Target, a DUF4440 domain-containing protein from Sphingobacteriaceae: MESEILKLEAQLIAAILSSDVKVLDQLLHDELIFVNHLGMVLSKKEDLAPHISGDLKITELAVLNQQLHLFGDTCAVVVSKNIRGIYLDQPFENGVKFTRIWKLFNEHWKVIAASSVSC

Starting nanobody (VHH): QVQLQESGGGLVMTGGSLRLSCAVSGRTSTIKVAAWFRQAPGKEREFVSGMFWDDDRTYSADSVKDRFTISRDKTKNTVYLQMNSLKPEDTAVYYCAAHRGLLTGYVPNLRGAFYWGQGTQVTVSS

Folding the sequences together gives this model.
């Protein structure tokens, strides 16, 4: 169970780095609620839009710390990352801590909620 | 290019109200988010309130959410910040900001991607 979530987290990171919208679409629940560092509530469509448009290119993503808490068909993940990339033609580098909630639907885990804060 | 010009700052007593305006001109069709930030002396610029450009969704920092309201007049391309029940802690330079993209969770610190106004001073006296 925990090893499966670690694999899914690695797949999510690889998809983010490659802007692989097909994999992101498979891993994110259609009713995803994402709360960003400013308190904006974004949908799955809004979270994917910068990848689809090519406005977002993440060039480096280094996981610094990761914690998993499994609750049966639900897993909470807290991950600290250093991220570099280009957004809207502007280079960036940020430390970010994500909280993600994975839920098992039949035989497929999906992210149903997430939030990010600067660190 | 987008240009932002704030107005409406000034001196107000504790408990008073003030309405800030931000005239937005230029290529406004590229804007996805409008926001207000503030910077008190010796502090970092902090988020106050924001709104989606294409719909009525708004969001505010917890410290102001019951007292400040962001809005916009689409016919004038003007963004407002209504500030009620002002406290001395609200004293700051207030900046209007606009962003060409949605603020993703990957890029929390996107100062370089905002268009910024020049700022307007708000001073709340006791």
């Amino acid at each position: 169970m925990e090893s499966e979530i670690l694999k899914l987290e690695a797949q999510l990171i690889a998809a983010i780095l490659s802007s692989d919208v097909k994999v992101l679409d498979q891993l994110l629940h259609d009713e995803l609620i994402f709360v960003n560092h400013l308190g904006m509530v974004l949908s799955k469509k809004e979270d994917l839009a910068p990848h689809i448009s090519g406005d977002l290119k993440i060039t480096e993503l280094a996981v610094l710390n990761q914690q998993l808490h499994l609750f049966g068909d639900t897993c909470a993940v807290v991950v600290s990352k250093n991220i570099r990339g280009i957004y809207l033609d502007q280079p960036f580098e940020n430390g970010v801590k994500f909280t993600r909630i994975w839920k098992l639907f039949n035989e497929h885990w999906k992210v149903i909620a997430a939030s990010s804060v600067s660190c | 290019q987008v240009q932002l010009q704030e107005s409406g700052g000034g001196l107000v007593m504790t408990g008073g109200s003030l309405r800030l305006s931000c005239a937005v001109s230029g290529r406004t069709s590229t804007i996805k988010v409008a926001a207000w930030f503030r910077q008190a002396p010796g502090k970092e610029r902090e988020f106050v309130s924001g709104m989606f450009w294409d719909d009525d969704r708004t969001y505010s920092a917890d410290s102001v959410k019951d007292r400040f309201t962001i809005s916009r007049d689409k016919t004038k391309n003007t963004v407002y910040l209504q500030m009620n029940s002002l406290k001395p802690e609200d004293t700051a330079v207030y900046y209007c900001a606009a962003h060409r993209g949605l603020l993703t969770g990957y890029v929390p610190n996107l100062r370089g991607a905002f268009y910024w106004g020049q700022g307007t001073q708000v001073t709340v006296s006791s």

The site lay mostly on the target's strands and adjoining loops. The binder's CDR2 and framework Phe47 covered target Leu38, Met40 and Leu42, while binder Arg57 formed a salt bridge with target Glu46. CDR3 did the rest, reaching target Tyr87 and Leu88, a hydrophobic group around Ile16 and Phe98, and the surface around Asn94.

Numbering runs sequentially along each chain, without an antibody scheme. Each round mutated the best design so far, called the template. All structures and rankings here were computed, and none was measured in an experiment.

## Round 1: position 101

The CDR3 mutation p.Gly101Glu ranked far worse than the template. Glycine had only grazed target Tyr87 and Leu88, and the mutant could not be placed reliably on the target. The loop may have needed glycine's small size or backbone freedom.

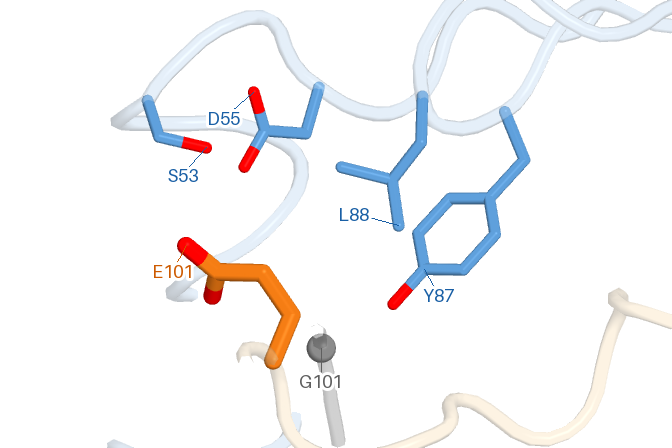
Binder p.Gly101Glu near target Asp55, Tyr87 and Leu88, with the old side chain gray, the new one orange and target residues blue. Each close-up shows one of several predicted models, with close polar atoms joined by dashes; a bond that most other predictions lack is treated as absent in the text.

## Round 2: position 112

With p.Gly112Pro, late in CDR3, the design ranked about the same and the template stayed. A faint contact with target Gln90 disappeared. Elsewhere, binder His99 gained a hydrogen bond to target Tyr87 while CDR2 lost some packing, changes that may have offset each other.

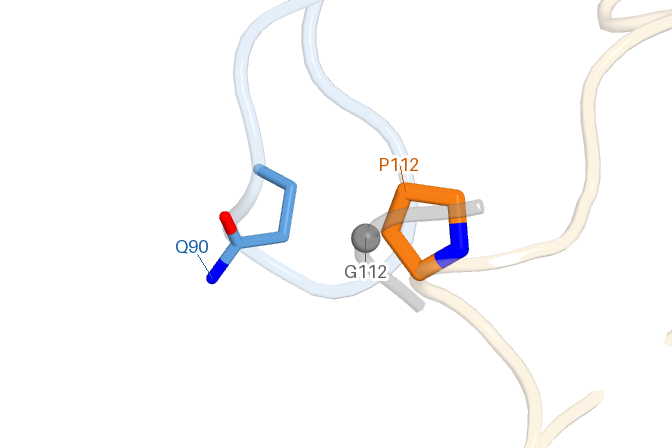
Binder p.Gly112Pro beside target Gln90.

## Round 3: position 52

In CDR2, p.Phe52Tyr ranked level with the template and was not kept. The ring stayed on target Met40, exchanged Leu42 for Glu46 and added a hydrogen bond to the Val41 backbone. A hydroxyl must shed water to make such a bond, which could explain the lack of gain.

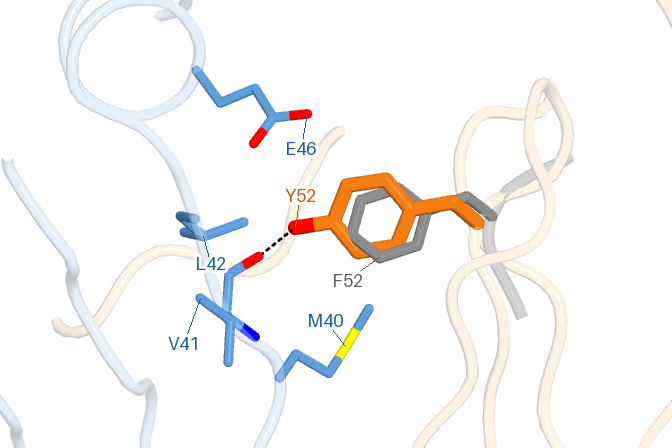
Binder p.Phe52Tyr with target Met40, Val41, Leu42 and Glu46.

## Round 4: position 101

The design carrying p.Gly101Arg ranked far worse. Glycine's light touch on target Tyr87 and Leu88 gave way to a complex too uncertain to interpret. Since both charges had failed here, bulk or backbone geometry seemed a likelier cause than electrostatics.

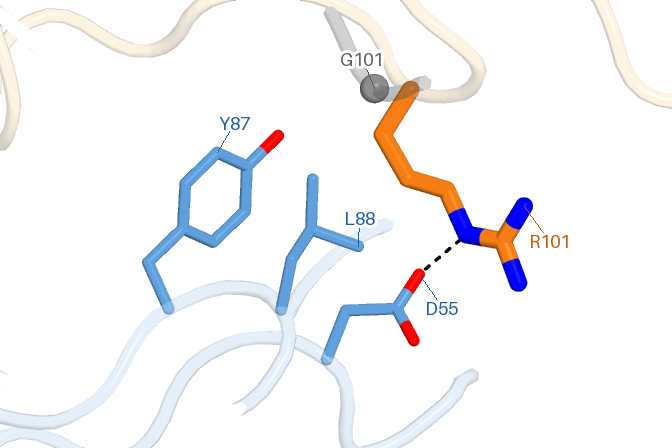
Binder p.Gly101Arg near target Asp55, Tyr87 and Leu88.

## Round 5: position 105

Introducing p.Gly105Glu into CDR3 left the ranking essentially unchanged, so the template stood. Glycine's backbone hydrogen bond to target Ser116 was replaced by packing against Phe34 and Phe98. The carboxylate also came close to target Asp47, and repulsion may have helped cancel the added packing.

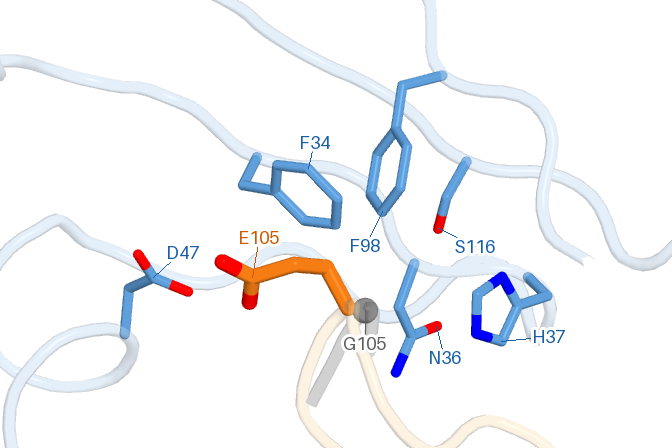
Binder p.Gly105Glu among target Phe34, Asp47, Phe98 and Ser116.

## Round 6: position 100

Near the start of CDR3, p.Arg100Ser ranked worse. Arginine had rested against target Leu88 and hydrogen-bonded to its backbone. Serine was probably too short to do the same, though the mutant gave no dependable structure to check.

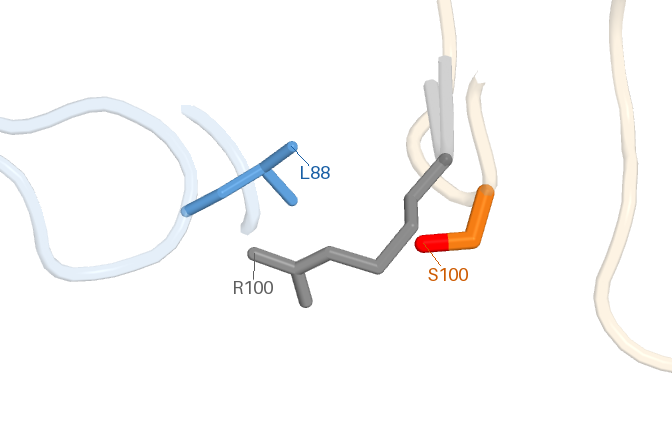
Binder p.Arg100Ser beside target Leu88.

## Round 7: position 59

The CDR2 mutation p.Tyr59Phe ranked far better and became the template. Tyrosine had lain against target Gly39 and Met40, and phenylalanine kept these contacts while also reaching Leu38. This patch is largely nonpolar, so removing the hydroxyl plausibly let the ring settle without burying a polar group.

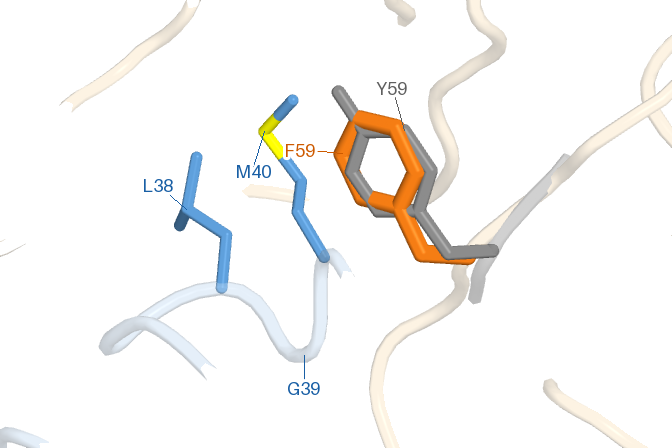
Binder p.Tyr59Phe with target Leu38, Gly39 and Met40.

## Round 8: position 103

Against the new template, p.Leu103Tyr in CDR3 ranked worse. Tyrosine preserved leucine's packing on target Leu38 and Met40 but lost the backbone hydrogen bond to Asn36. Binder Pro108 also lost its backbone bond to target His37, suggesting that the larger ring had shifted the loop.

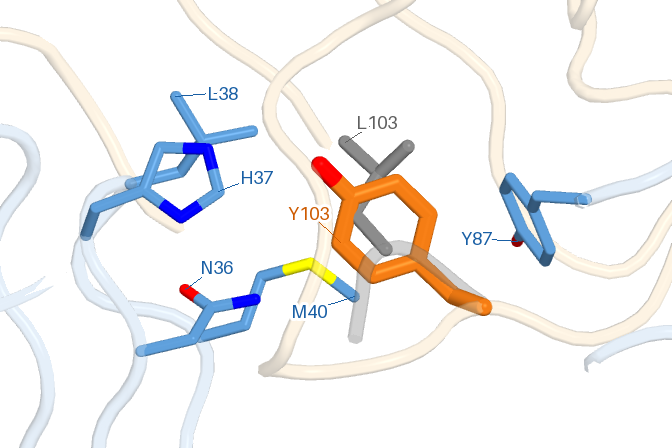
Binder p.Leu103Tyr with target Asn36, His37, Leu38 and Met40.

## Round 9: position 33

In CDR1, p.Val33Tyr ranked worse. Tyrosine pressed against target Met40, which valine had hardly reached, but binder Leu103 lost its bond to target Asn36 and its packing on Leu38. The new contact apparently came at a neighbor's expense.

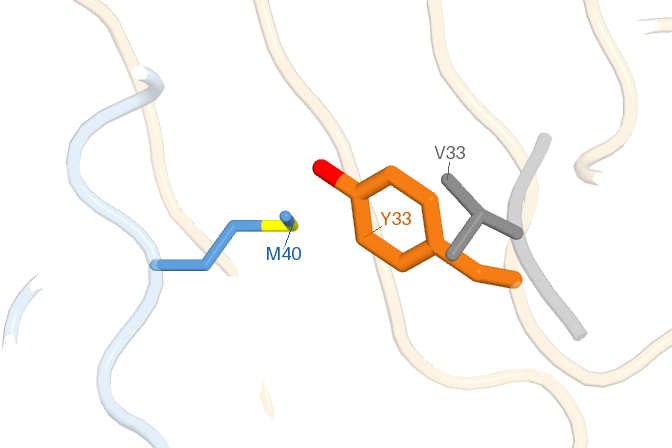
Binder p.Val33Tyr beside target Met40.

## Round 10: position 105

A worse ranking followed p.Gly105Ala. In this template, glycine only brushed target Phe34, Asn36, Val96, Phe98 and Ser116, whereas alanine sat against Phe34. The contacts did not explain the drop, and simple crowding was doubtful because the larger glutamate had been tolerated on the earlier template.

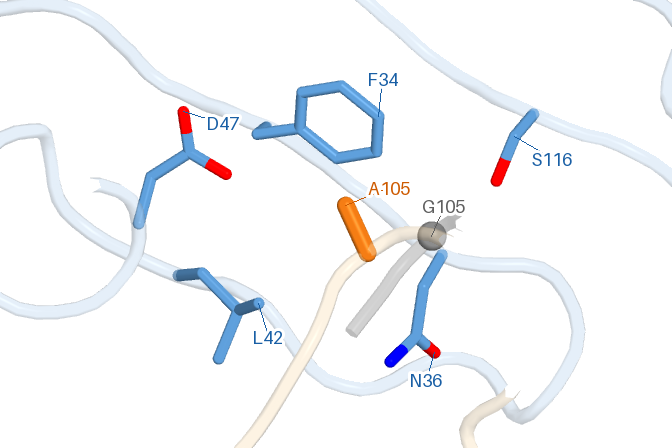
Binder p.Gly105Ala near target Phe34, Asn36 and Ser116.

## Round 11: positions 108 and 113

The CDR3 pair p.Pro108Ile/p.Ala113Gly ranked better, and both mutations were carried forward. Isoleucine covered the same target residues as proline (His37, Asn94, Val96 and Ser118), but the backbone hydrogen bond moved from His37 to Asn94. Position 113 gave up a marginal contact with target Gln90.

Binder Asn109 also gained a backbone bond to target Asn94, and binder Gly105 regained its bond to target Ser116. Replacing proline frees a backbone NH and relaxes the chain, which may have helped the loop lie along the target strand. Glycine adds flexibility too, so neither mutation could take sole credit.

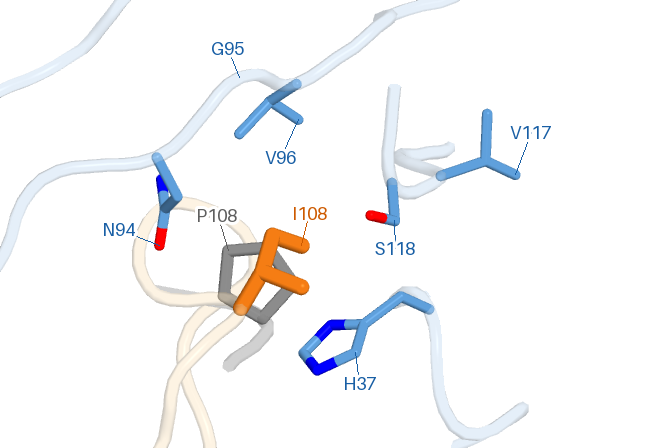
Binder p.Pro108Ile with target His37, Asn94, Val96 and Ser118.

## Round 12: positions 103 and 105

Together, p.Leu103Tyr/p.Gly105Ala ranked far worse. Tyrosine added packing on target Leu38 and alanine on Phe34, but their backbone bonds to target Asn36 and Ser116 were lost. Each mutation had ranked worse alone on the previous template, so their costs probably accumulated.

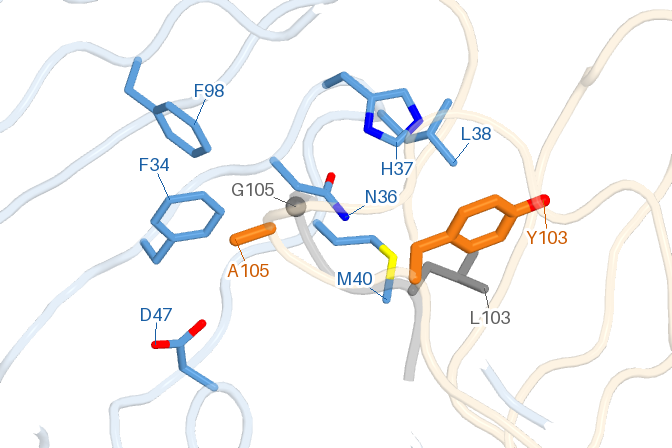
Binder p.Leu103Tyr/p.Gly105Ala with target Phe34, Asn36, Leu38 and Met40.

## Round 13: positions 106 and 108

The design with p.Tyr106Met/p.Ile108Pro ranked worse. Methionine stayed on target Ile16 and Ile58 and reached Ile83, but lacked the ring's contacts with Leu56 and Phe98. Proline returned the backbone bond at 108 from target Asn94 to His37. Either the missing aromatic surface or the stiffer backbone could have been responsible.

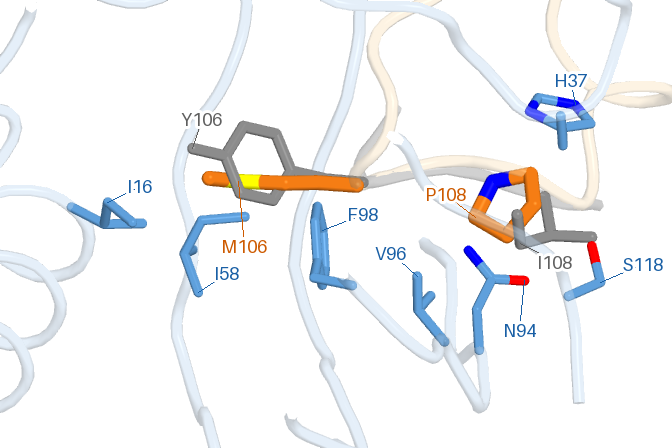
Binder p.Tyr106Met/p.Ile108Pro with target Ile16, His37, Ile58, Asn94 and Phe98.

## Round 14: position 103

Tried alone on the current template, p.Leu103Tyr ranked worse. The ring picked up target Leu38 alongside Met40, but the backbone bond to Asn36 went, as did the one between binder Asn109 and target Asn94. As in round 8, the disturbance seemed to travel along CDR3.

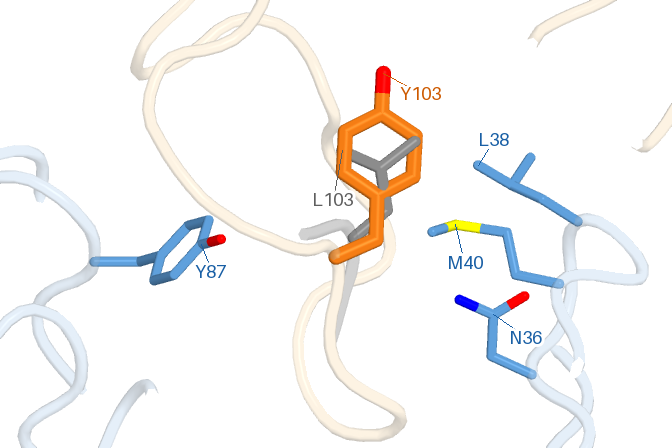
Binder p.Leu103Tyr near target Asn36, Leu38, Met40 and Tyr87.

## Round 15: positions 33 and 103

The combination p.Val33Leu/p.Leu103Tyr ranked worse. Leucine at 33, like valine, only skimmed target Met40. Tyrosine lay against target His37, Leu38 and Met40 and this time kept the Asn36 bond, so losing that bond was unlikely to be the whole problem. Binder Phe59 and Asn109 still lost their respective contacts with target Gly39 and Asn94.

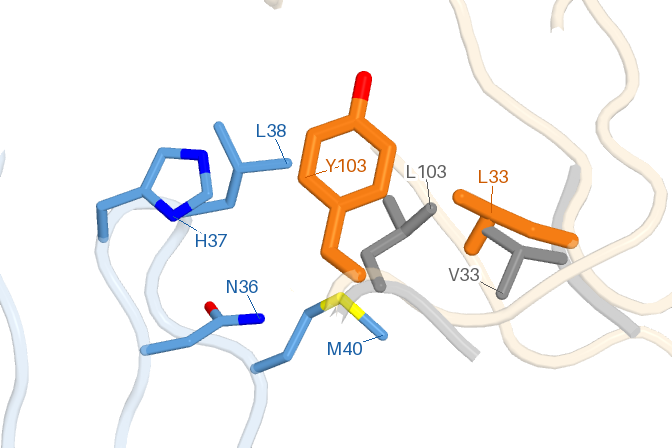
Binder p.Val33Leu/p.Leu103Tyr with target Asn36, His37, Leu38 and Met40.

## Round 16: positions 103 and 113

With p.Leu103Tyr/p.Gly113Ala, the design ranked on a par with the template and was not adopted. Tyrosine lost the bond to target Asn36 and lay on Met40, Leu42 and Glu46, without the Leu38 contact of the other Tyr103 designs. Alanine lightly touched target Tyr87, Leu88 and Gln90. Comparison with round 14 suggested that alanine offset the tyrosine's cost, perhaps by allowing this different ring placement.

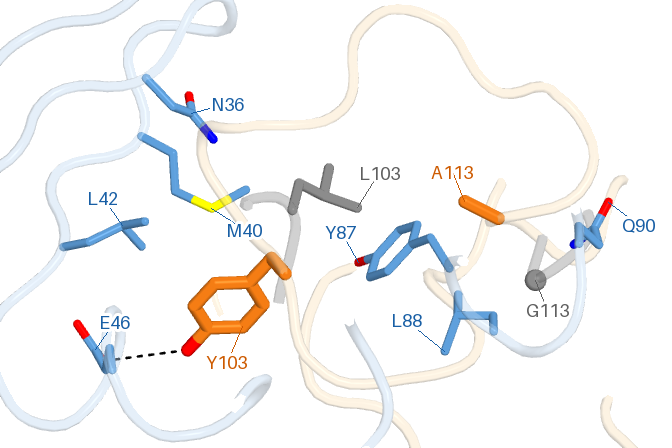
Binder p.Leu103Tyr/p.Gly113Ala with target Met40, Leu42, Glu46, Tyr87, Leu88 and Gln90.

## Round 17: position 109

The CDR3 mutation p.Asn109Ser ranked about the same, and asparagine was retained. Both residues made the backbone hydrogen bond to target Asn94, consistent with a contact that depended little on the side chain.

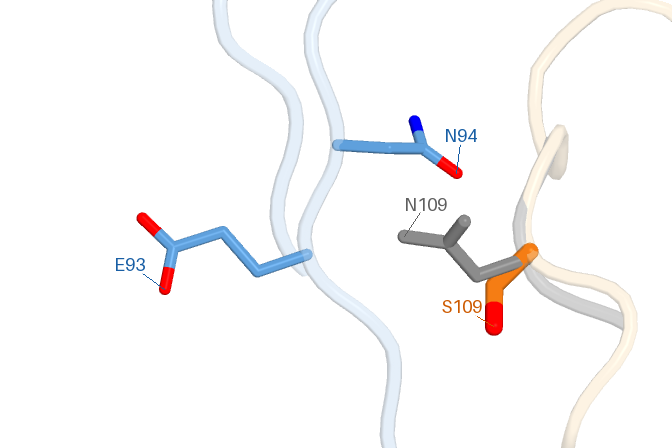
Binder p.Asn109Ser beside target Glu93 and Asn94.

## The resulting design

The best design came from round 11 and carried p.Tyr59Phe/p.Pro108Ile/p.Ala113Gly. It ranked far better than the start, with moderate confidence in its predicted interface.

Final sequence: QVQLQESGGGLVMTGGSLRLSCAVSGRTSTIKVAAWFRQAPGKEREFVSGMFWDDDRTFSADSVKDRFTISRDKTKNTVYLQMNSLKPEDTAVYYCAAHRGLLTGYVINLRGGFYWGQGTQVTVSS

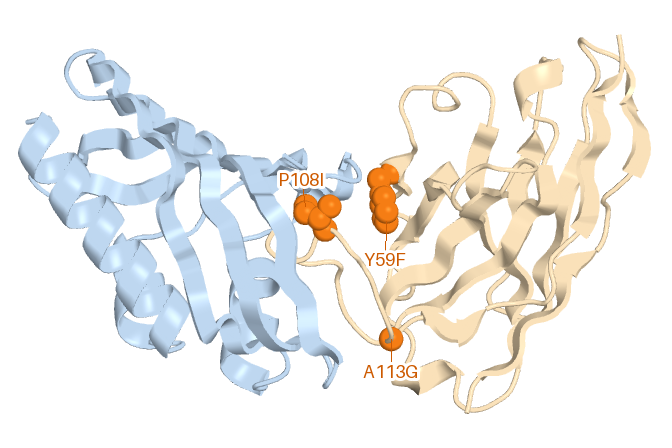
The whole final complex, with the target pale blue, the binder pale orange and side chains that differ from the start as orange spheres.

## What this target wants

The predictions favored nonpolar rings over the target's Leu38 to Leu42 stretch, supplied by binder Phe47, Phe52 and Phe59, with Arg57 pairing with target Glu46. Phenylalanine at 59 was the clearest single gain, whereas position 52 accepted tyrosine as well.

In CDR3, they favored arginine at 100 against target Leu88, glycine at 101 and leucine at 103 on target Met40. The best design also kept an aromatic Tyr106 in the target's hydrophobic group and paired Ile108 with Gly113, though none of these three was varied alone. Its backbone bonded to target Asn36, Tyr87, Asn94 and Ser116, while position 109 tolerated serine and 112 had tolerated proline.

The binder changes to avoid were large charged residues at 101, serine at 100, alanine at 105, tyrosine at 33 and, in most settings, tyrosine at 103. Overall, the predictions favored preserving the fit of the whole CDR3 loop over adding bulk for a local contact.